Client: My target is a glyoxalase/bleomycin resistance protein/dioxygenase (MCEE, epi): MGAVDHVGIASESIESAMAFWEILGFVPLQTHVNDEQGVKIKMLESPGSPTRIELLEPLGPDTPVGRFISRRGAGIQQLAIRVENIEESIARLVESGVRMVDQRPANGTEGSRIAFVHPSSTGGVLVELVEHAD

The starting binder is a nanobody: EVQLVESGGRLVRTGGSLRLSCAASGDTDRILDTGWFRQAPGKEREVVAEIDVANGNTWHADFVKGRFTISRDNAKNTVYLQMNSLKPEDTAVYYCAAFIVLPSGDGFYHWGQGTQVTVSS

Backbone model:
């Protein structure tokens, strides 16, 4: 049913975190900074994996990623799960008693549709459902 | 949209106590954490305390441990900050903040308008 689309990993420093992933054959893409969210982002890809790694470095301690690290330590901040039919997936989760952040899909990047699952139902992980356009 | 309304800030004497309240309304299912930040004149905003919506775990800054306690009433979607043993250095505008996830996948702190706490010697 679902596949892992990407994993967002909060880290104190992208540079120090990258060495491990590069040993495993992940190749860095462009780094960009989101000043509104106070985060530096570096995407990593591997030819052998459809799943991407997203490294997140906070620009300050009181930013969202900075607070995540202060409270929970560096580590997985969110997990995106690719689904075939997002409305059907949401309906099945709700029927099973899962708390959704989004009751209906929203538009994502590149024509995708997304919905977040509340961490209270996932054992503490912020899970994003994503349905790609193709 | 999420709305946050603070109340309870006022003038108190050193050593006194005060309870702040923050009522949340609107799309409250988007809230993952709720907390209190403060900003004194000429200083940067700093986190005071936070509470995790999913499991109720709390976090308090070292400068308020033992004196301030954050709590939440889930039925009312209201978070509280009980402030005891107040000191003049606690004088600040106190902001209720909620960490929310937008449909775009971005996470943001959403802020209330703030409530003034003044501690006199």
């Amino acid at each position: 049913m679902g596949a892992v689309d990407h994993v967002g990993i909060a880290s104190e420093s992208i540079e120090s975190a990258m060495a491990f992933w590069e040993i495993l054959g992940f190749v860095p893409l462009q780094t960009h900074v989101n000043d509104e969210q106070g985060v530096k982002i570096k995407m990593l890809e591997s030819p052998g994996s459809p799943t991407r790694i997203e490294l997140l470095e906070p620009l300050g301690p009181d930013t969202p990623v900075g607070r995540f690290i202060s409270r929970r330590g560096a580590g997985i901040q969110q997990l995106a799960i690719r689904v075939e039919n997002i409305e059907e997936s949401i309906a099945r989760l709700v029927e099973s008693g899962v708390r959704m952040v989004d009751q209906r899909p929203a538009n994502g990047t590149e024509g995708s549709r997304i919905a977040f699952v509340h961490p209270s139902s996932t054992g503490g992980v912020l899970v994003e459902l994503v349905e790609h356009a193709d | 949209e999420v709305q946050l309304v603070e109340s309870g800030g006022r003038l108190v004497r050193t050593g006194g106590s005060l309870r702040l309240s923050c009522a949340a309304s609107g799309d409250t299912d988007r809230i993952l954490d709720t907390g209190w930040f403060r900003q004194a004149p000429g200083k940067e905003r700093e986190v005071v305390a936070e509470i995790d919506v999913a499991n109720g775990n709390t976090w308090h800054a070292d400068f308020v441990k033992g004196r301030f306690t954050i709590s939440r009433d889930n039925a009312k979607n209201t978070v509280y900050l009980q402030m005891n043993s107040l000191k003049p250095e606690d004088t600040a505008v106190y902001y209720c903040a909620a960490f929310i996830v937008l449909p775009s996948g971005d996470g943001f702190y959403h802020w209330g308008q703030g409530t003034q706490v003044t501690v006199s010697s």

Where does it sit?

Consultant: Numbering sequentially along each chain, with no antibody scheme, it lies against a helical stretch of the target carrying Pro64, Arg67, Arg71 and Arg72. It also reaches target loop residues Gln37, Arg99 and Asp102, and a patch including Phe116, His118, Pro119 and Leu126. Nothing here is measured; structures and outcomes alike are computed predictions. Each variant is built on, and compared with, the best design so far, the incumbent.

Client: Binder Asp52, in CDR2, forms salt bridges with target Arg71 and Arg72. Determine whether binding rises after p.Asp52Ser.

Consultant: No, it is predicted to fall. The variant has no reliable pose, so its contacts are unknown. Serine is short and neutral, and the likely cost is the loss of a negative charge beside two arginines.

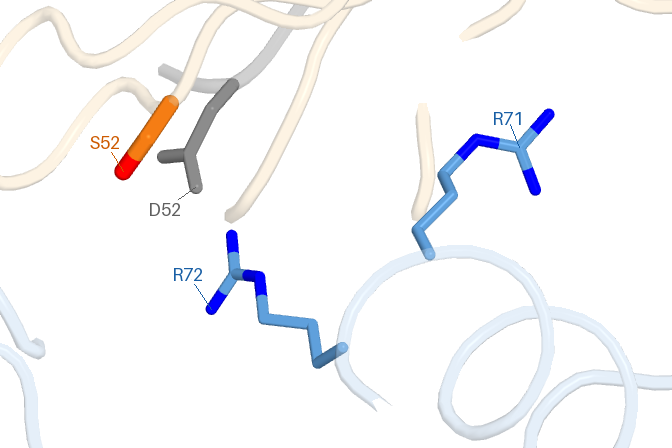
The edit p.Asp52Ser, with the old side chain gray, the new one orange, and target Arg71 and Arg72 blue. Throughout, dashed lines are the polar contacts of just the one model drawn; the text counts only contacts that most of the models share.

Client: The binder's Val101, in CDR3, rests against target Phe116. Tell me if p.Val101Phe compromises binding.

Consultant: Yes, predicted binding is compromised. The binder cannot be placed with confidence, but a phenyl ring may simply be too large for a space that suits valine.

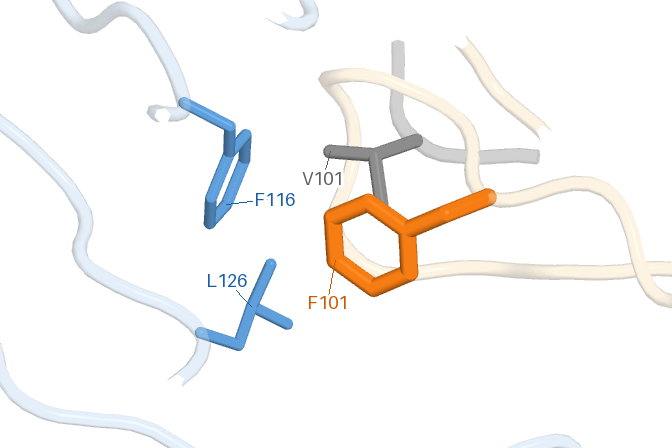
The binder edit p.Val101Phe, with target Phe116 and Leu126.

Client: In CDR1, Asp29 makes a salt bridge to target Arg99. Does p.Asp29Leu leave binding unchanged?

Consultant: No, modelled binding goes down, and no trustworthy pose emerges. Leucine is roughly the shape of aspartate but uncharged, which suggests that the pairing of charges is what matters.

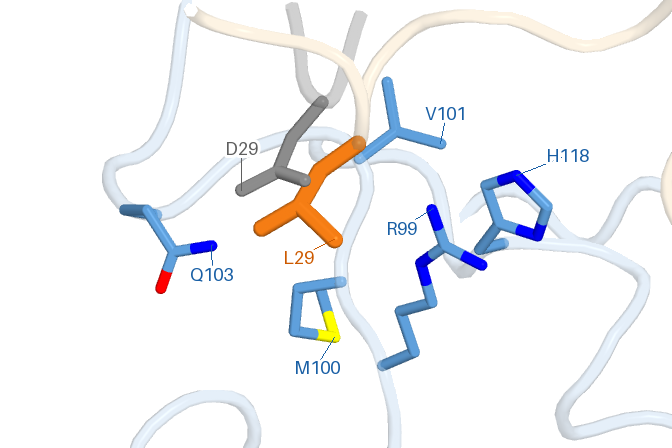
The edit p.Asp29Leu, with target Arg99, Met100, Val101, Gln103 and His118.

Client: Gly105, in CDR3, only grazes target Ile114 and Phe116. What happens to affinity when p.Gly105Ile is introduced?

Consultant: Predicted affinity holds about steady, so the edit is not kept. Isoleucine leans on target Gln37, while binder Gly107 loses its backbone hydrogen bond to that same residue. The gain and loss may cancel.

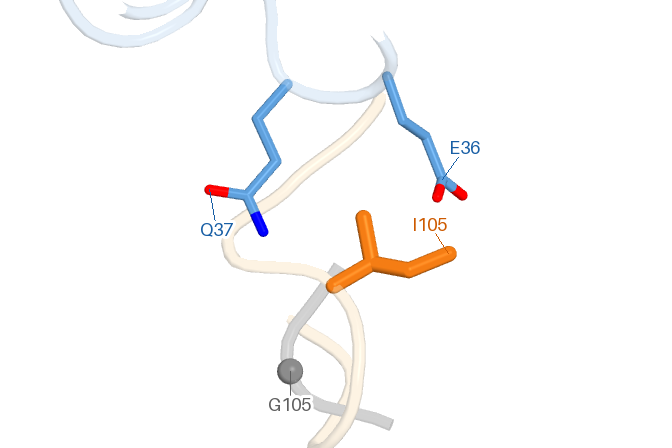
The edit p.Gly105Ile near target Glu36 and Gln37, with the old binder laid onto the new pose.

Client: Ala54, in CDR2, sits against target Pro119 and Ser120. Does p.Ala54Trp impair binding?

Consultant: Yes, binding is predicted to be impaired. There is no dependable pose to inspect, but where a methyl group already meets the target, a bulky indole probably cannot fit.

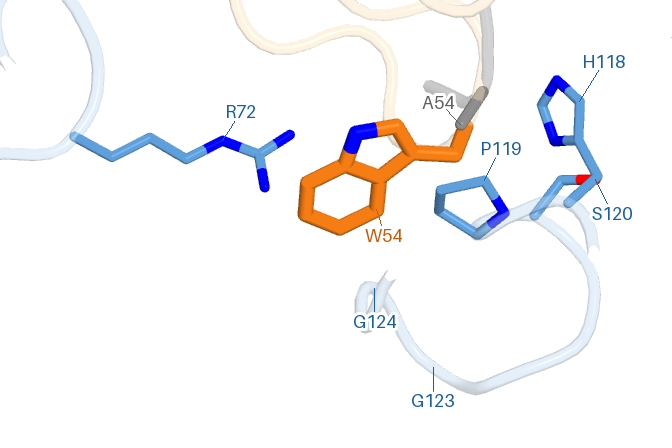
The edit p.Ala54Trp, with target residues including His118, Pro119 and Ser120.

Client: Arg30, in CDR1, lies against the target's Val101 and forms a salt bridge with its Asp102. Determine whether binding rises after p.Arg30His.

Consultant: No, computed binding falls, and the starting design remains the incumbent. The variant's placement is uncertain. Histidine is shorter and mostly neutral, so it presumably cannot replace arginine's reach or charge.

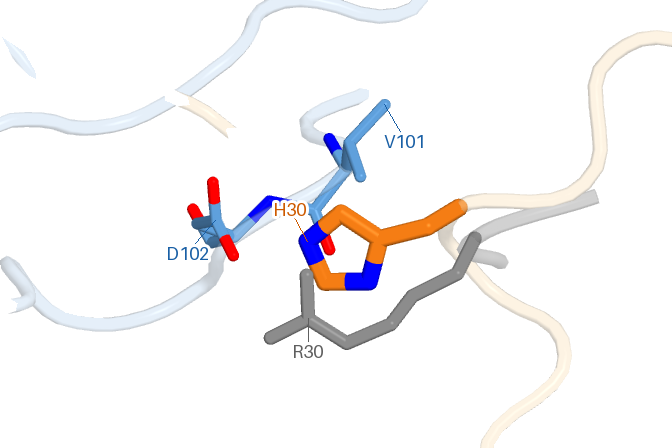
The edit p.Arg30His near target Val101 and Asp102, with the variant laid onto the earlier design's pose.

Client: Phe108, in CDR3, just brushes target Gln37. Tell me if p.Phe108Leu compromises binding.

Consultant: It doesn't; it strengthens predicted binding, and this variant becomes the incumbent. Leucine makes only glancing contact with target Gln37 and Pro64, so the contacts don't explain the gain.

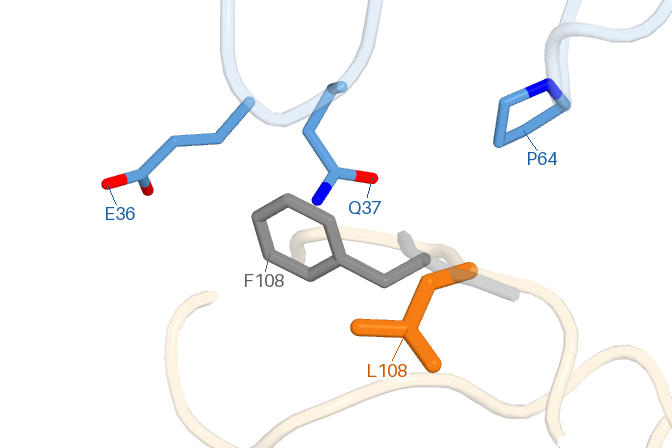
The edit p.Phe108Leu, with target Glu36, Gln37 and Pro64.

Client: In this incumbent, binder Asp52 has a salt bridge to target Arg72 alone. Does p.Asp52Glu leave binding unchanged?

Consultant: No, predicted binding goes up sharply, and the edit is carried forward. Glutamate keeps the salt bridge and also packs against Arg72. Its extra methylene probably lets the charge meet the arginine more comfortably. Together with the serine result, this suggests that the position needs an acid and benefits from length.

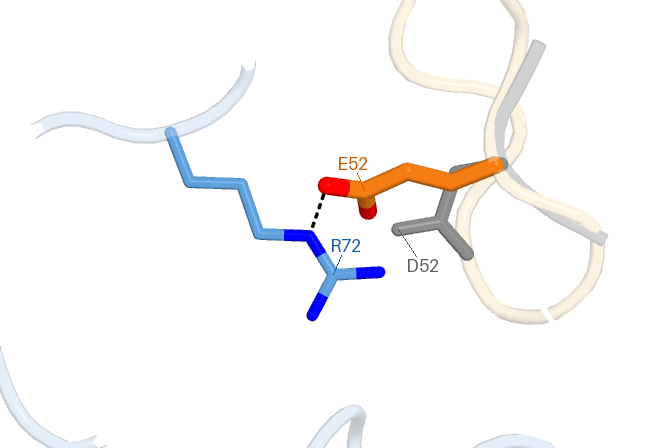
The edit p.Asp52Glu, with target Arg72.

Client: Gly107, in CDR3, makes a backbone hydrogen bond to target Gln37. What happens to affinity with p.Gly107Gln?

Consultant: Modelled affinity rises, giving a new incumbent. The backbone bond survives, and the new side chain hydrogen-bonds to Gln77 and Gln78 on a target strand. Elsewhere, binder Leu32, Phe37 and Glu50 gain packing against target His118, Asp62 and Arg67, respectively, while binder Glu52 loses its packing on Arg72. The likely benefit is an amide reaching polar partners that glycine cannot.

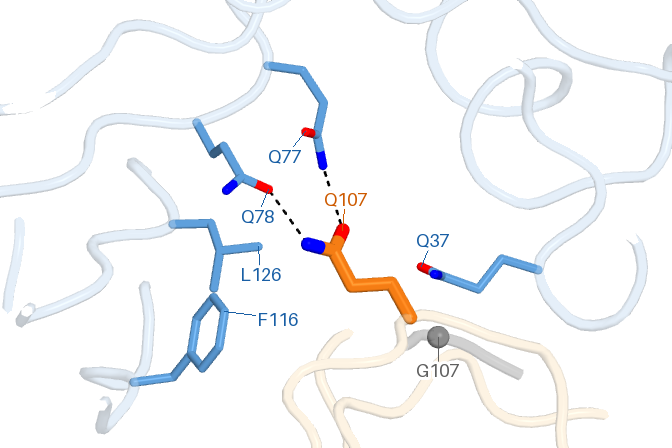
The edit p.Gly107Gln, with target Gln37, Gln77, Gln78, Phe116 and Leu126.

Client: So binder Gln107 now bonds to target Gln37, Gln77 and Gln78. Does p.Gln107Tyr impair binding?

Consultant: Yes, predicted binding is severely impaired, so glutamine stays. Tyrosine still hydrogen-bonds to target Gln77 and Gln78, and presses against Pro64, Gln77 and Leu126. However, the backbone bond to Gln37 disappears, as does the packing just gained by binder Leu32, Phe37 and Glu50. The ring seems to make room for itself at the expense of the wider interface.

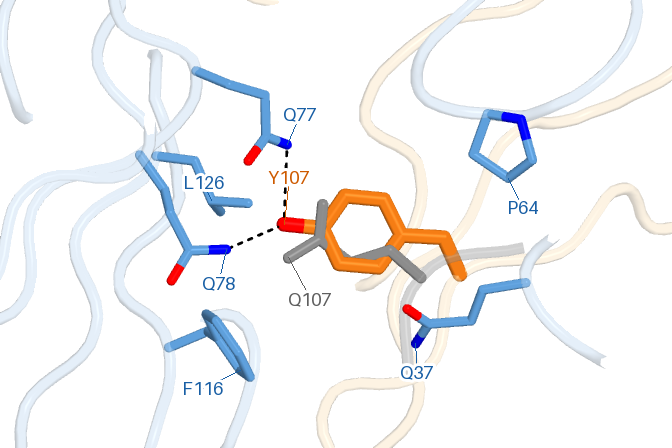
The edit p.Gln107Tyr, with target residues including Gln37, Pro64, Gln77 and Gln78.

Client: Asn55, in CDR2, hardly reaches target Arg72. Determine whether binding rises after p.Asn55Thr.

Consultant: No, it stays essentially flat in the prediction, and the incumbent stands. Threonine's contact with Arg72 is just as marginal, so probably neither small polar residue contributes much.

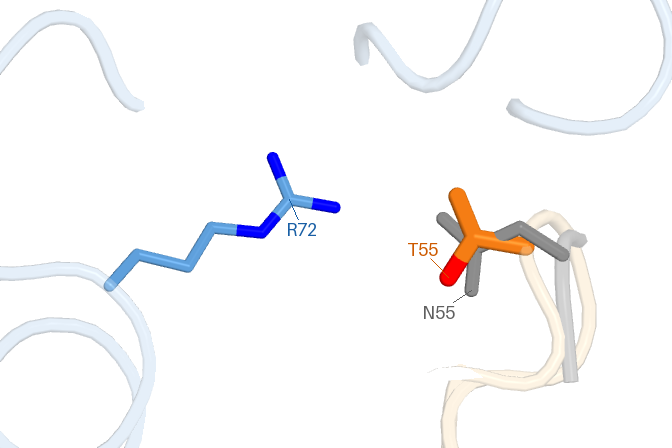
The edit p.Asn55Thr, with target Arg72.

Client: Phe99, in CDR3, packs against target Pro64. Tell me if p.Phe99His compromises binding.

Consultant: It doesn't; binding is expected to strengthen, and the edit joins the incumbent. Histidine still rests on Pro64, and binder Gln107 now does too, although binder Leu32 loses its packing on target His118. A smaller side chain may let CDR3 settle around the proline.

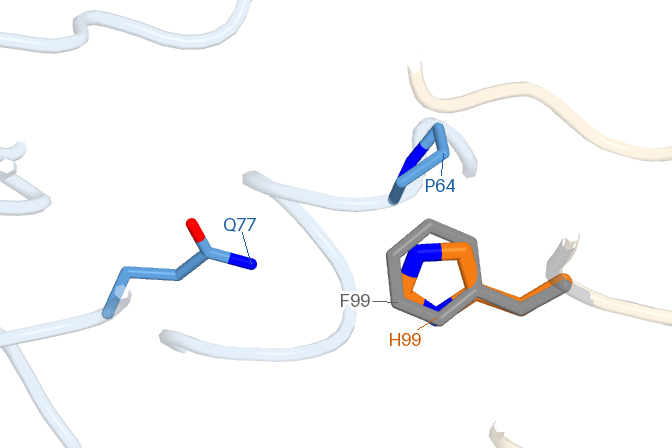
The edit p.Phe99His, with target Pro64 and Gln77.

Client: Pro103, in CDR3, skims target Asp102, Ala106 and Ile114. Does p.Pro103Arg leave binding unchanged?

Consultant: Yes, computed binding is about the same, and proline stays. Arginine hydrogen-bonds to the backbone of target Pro105 and lies against Ala106. Those contacts may only repay the cost of trading a rigid residue for a flexible one.

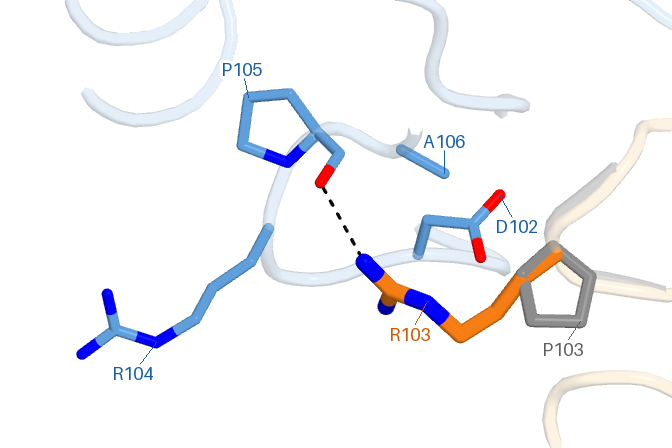
The edit p.Pro103Arg, with target Asp102, Arg104, Pro105 and Ala106.

Client: Tyr109, in CDR3, lies across target Thr63, Pro64 and Arg67. What happens to affinity when p.Tyr109Phe is introduced?

Consultant: Predicted affinity holds roughly steady, so the incumbent keeps tyrosine. Phenylalanine covers the same residues and adds target Asp62. The ring apparently does the work, with little help from the hydroxyl.

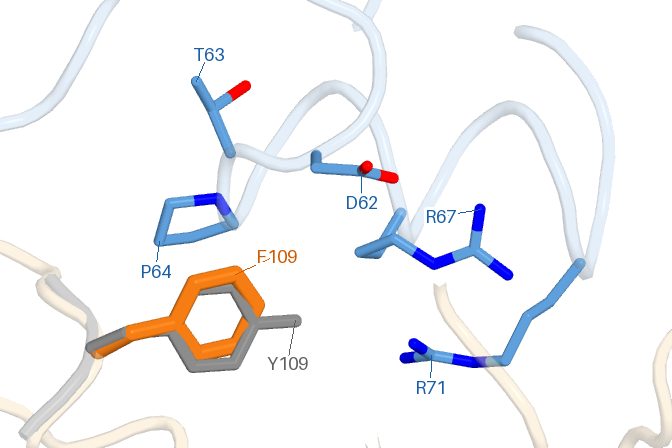
The edit p.Tyr109Phe, with target Asp62, Thr63, Pro64, Arg67 and Arg71.

Client: Binder His99 sits on target Pro64. Does p.His99Leu impair binding?

Consultant: No; modelled binding is left intact, though without a clear gain, so histidine remains. Leucine also packs against Pro64, while binder Tyr109 loses its packing on target Thr63. Since leucine does about as well, histidine's advantage over phenylalanine more likely comes from size than from polarity.

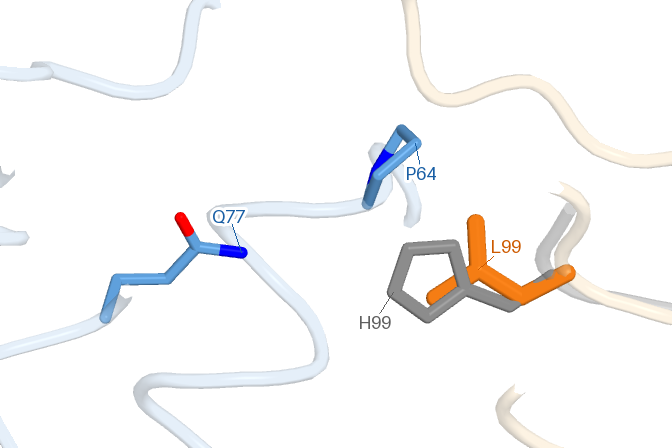
The edit p.His99Leu, with target Pro64 and Gln77.

Client: Binder Gly105 now lightly touches target Gln37, Ile114 and Phe116. Determine whether binding rises after p.Gly105Val.

Consultant: No, it is predicted to fall, and glycine stays. Valine meets target Glu36 and Gln37 and makes a backbone hydrogen bond to the latter, while binder Pro103 settles against target Asp102, Ala106 and Ile114. Binder Asp106 escapes the like charge of Glu36 but loses its hydrogen bond to Gln37, and binder Trp59 comes off target Arg67. The losses may outweigh the gains. Isoleucine is tolerated here in the starting design, so bulk alone is a poor explanation; the surrounding loop may matter.

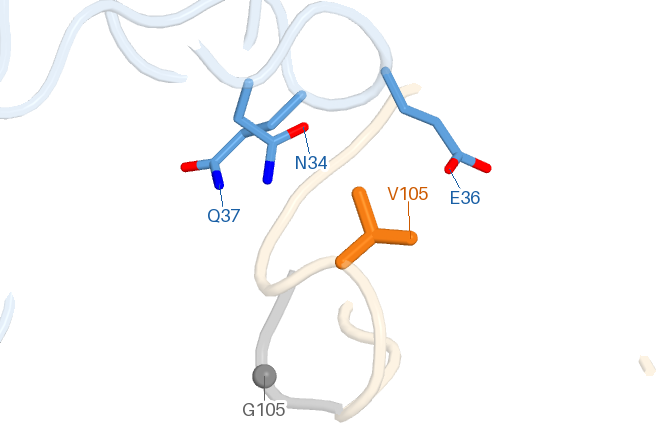
The edit p.Gly105Val near target Asn34, Glu36 and Gln37, with the old binder laid onto the new pose.

Client: Which design comes out best overall?

Consultant: The one carrying p.Asp52Glu, p.Phe99His, p.Gly107Gln and p.Phe108Leu. It ranks far above the start, with a confidently predicted interface: EVQLVESGGRLVRTGGSLRLSCAASGDTDRILDTGWFRQAPGKEREVVAEIEVANGNTWHADFVKGRFTISRDNAKNTVYLQMNSLKPEDTAVYYCAAHIVLPSGDQLYHWGQGTQVTVSS

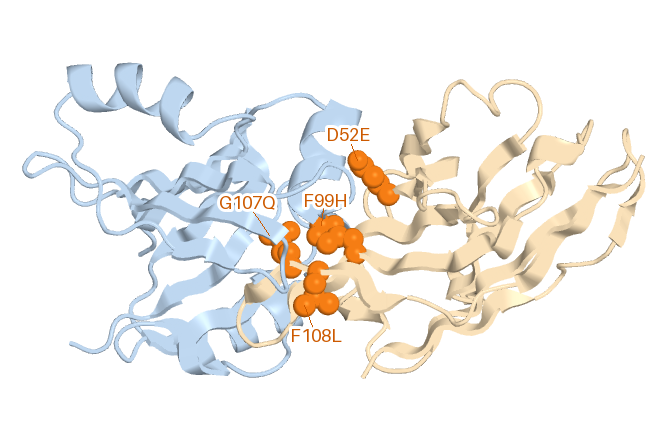
The whole final complex, with the target pale blue, the binder pale orange and the side chains that differ from the start as orange spheres.

Client: What does this target want from a binder?

Consultant: The predictions favor acids facing its helical arginines. In the final design, binder Asp33 pairs with target Arg71, Glu50 with Arg67 and Arg71, and Glu52 with Arg71 and Arg72, while binder Trp59 packs alongside. The longer acid at position 52 gives the largest predicted gain. In CDR1, they favor keeping Asp29 opposite target Arg99, and Arg30 opposite target Asp102.

Elsewhere they favor modest side chains on the binder: Ala54 against target Pro119 and Ser120, Val101 against target Phe116 and Leu126, histidine or leucine at 99 against target Pro64, and leucine at 108. Binder position 107 does best with glutamine, which reaches target Gln77 while preserving the backbone bond to Gln37. Position 109 accepts either tyrosine or phenylalanine, and the edits at 55 and 103 make little difference.

The predictions argue against removing the binder's charges at 29, 30 or 52, placing large aromatic rings at 54, 101 or 107, or putting valine at 105. They also caution against judging a side chain by its own new contacts, since those can come with losses across the rest of the interface.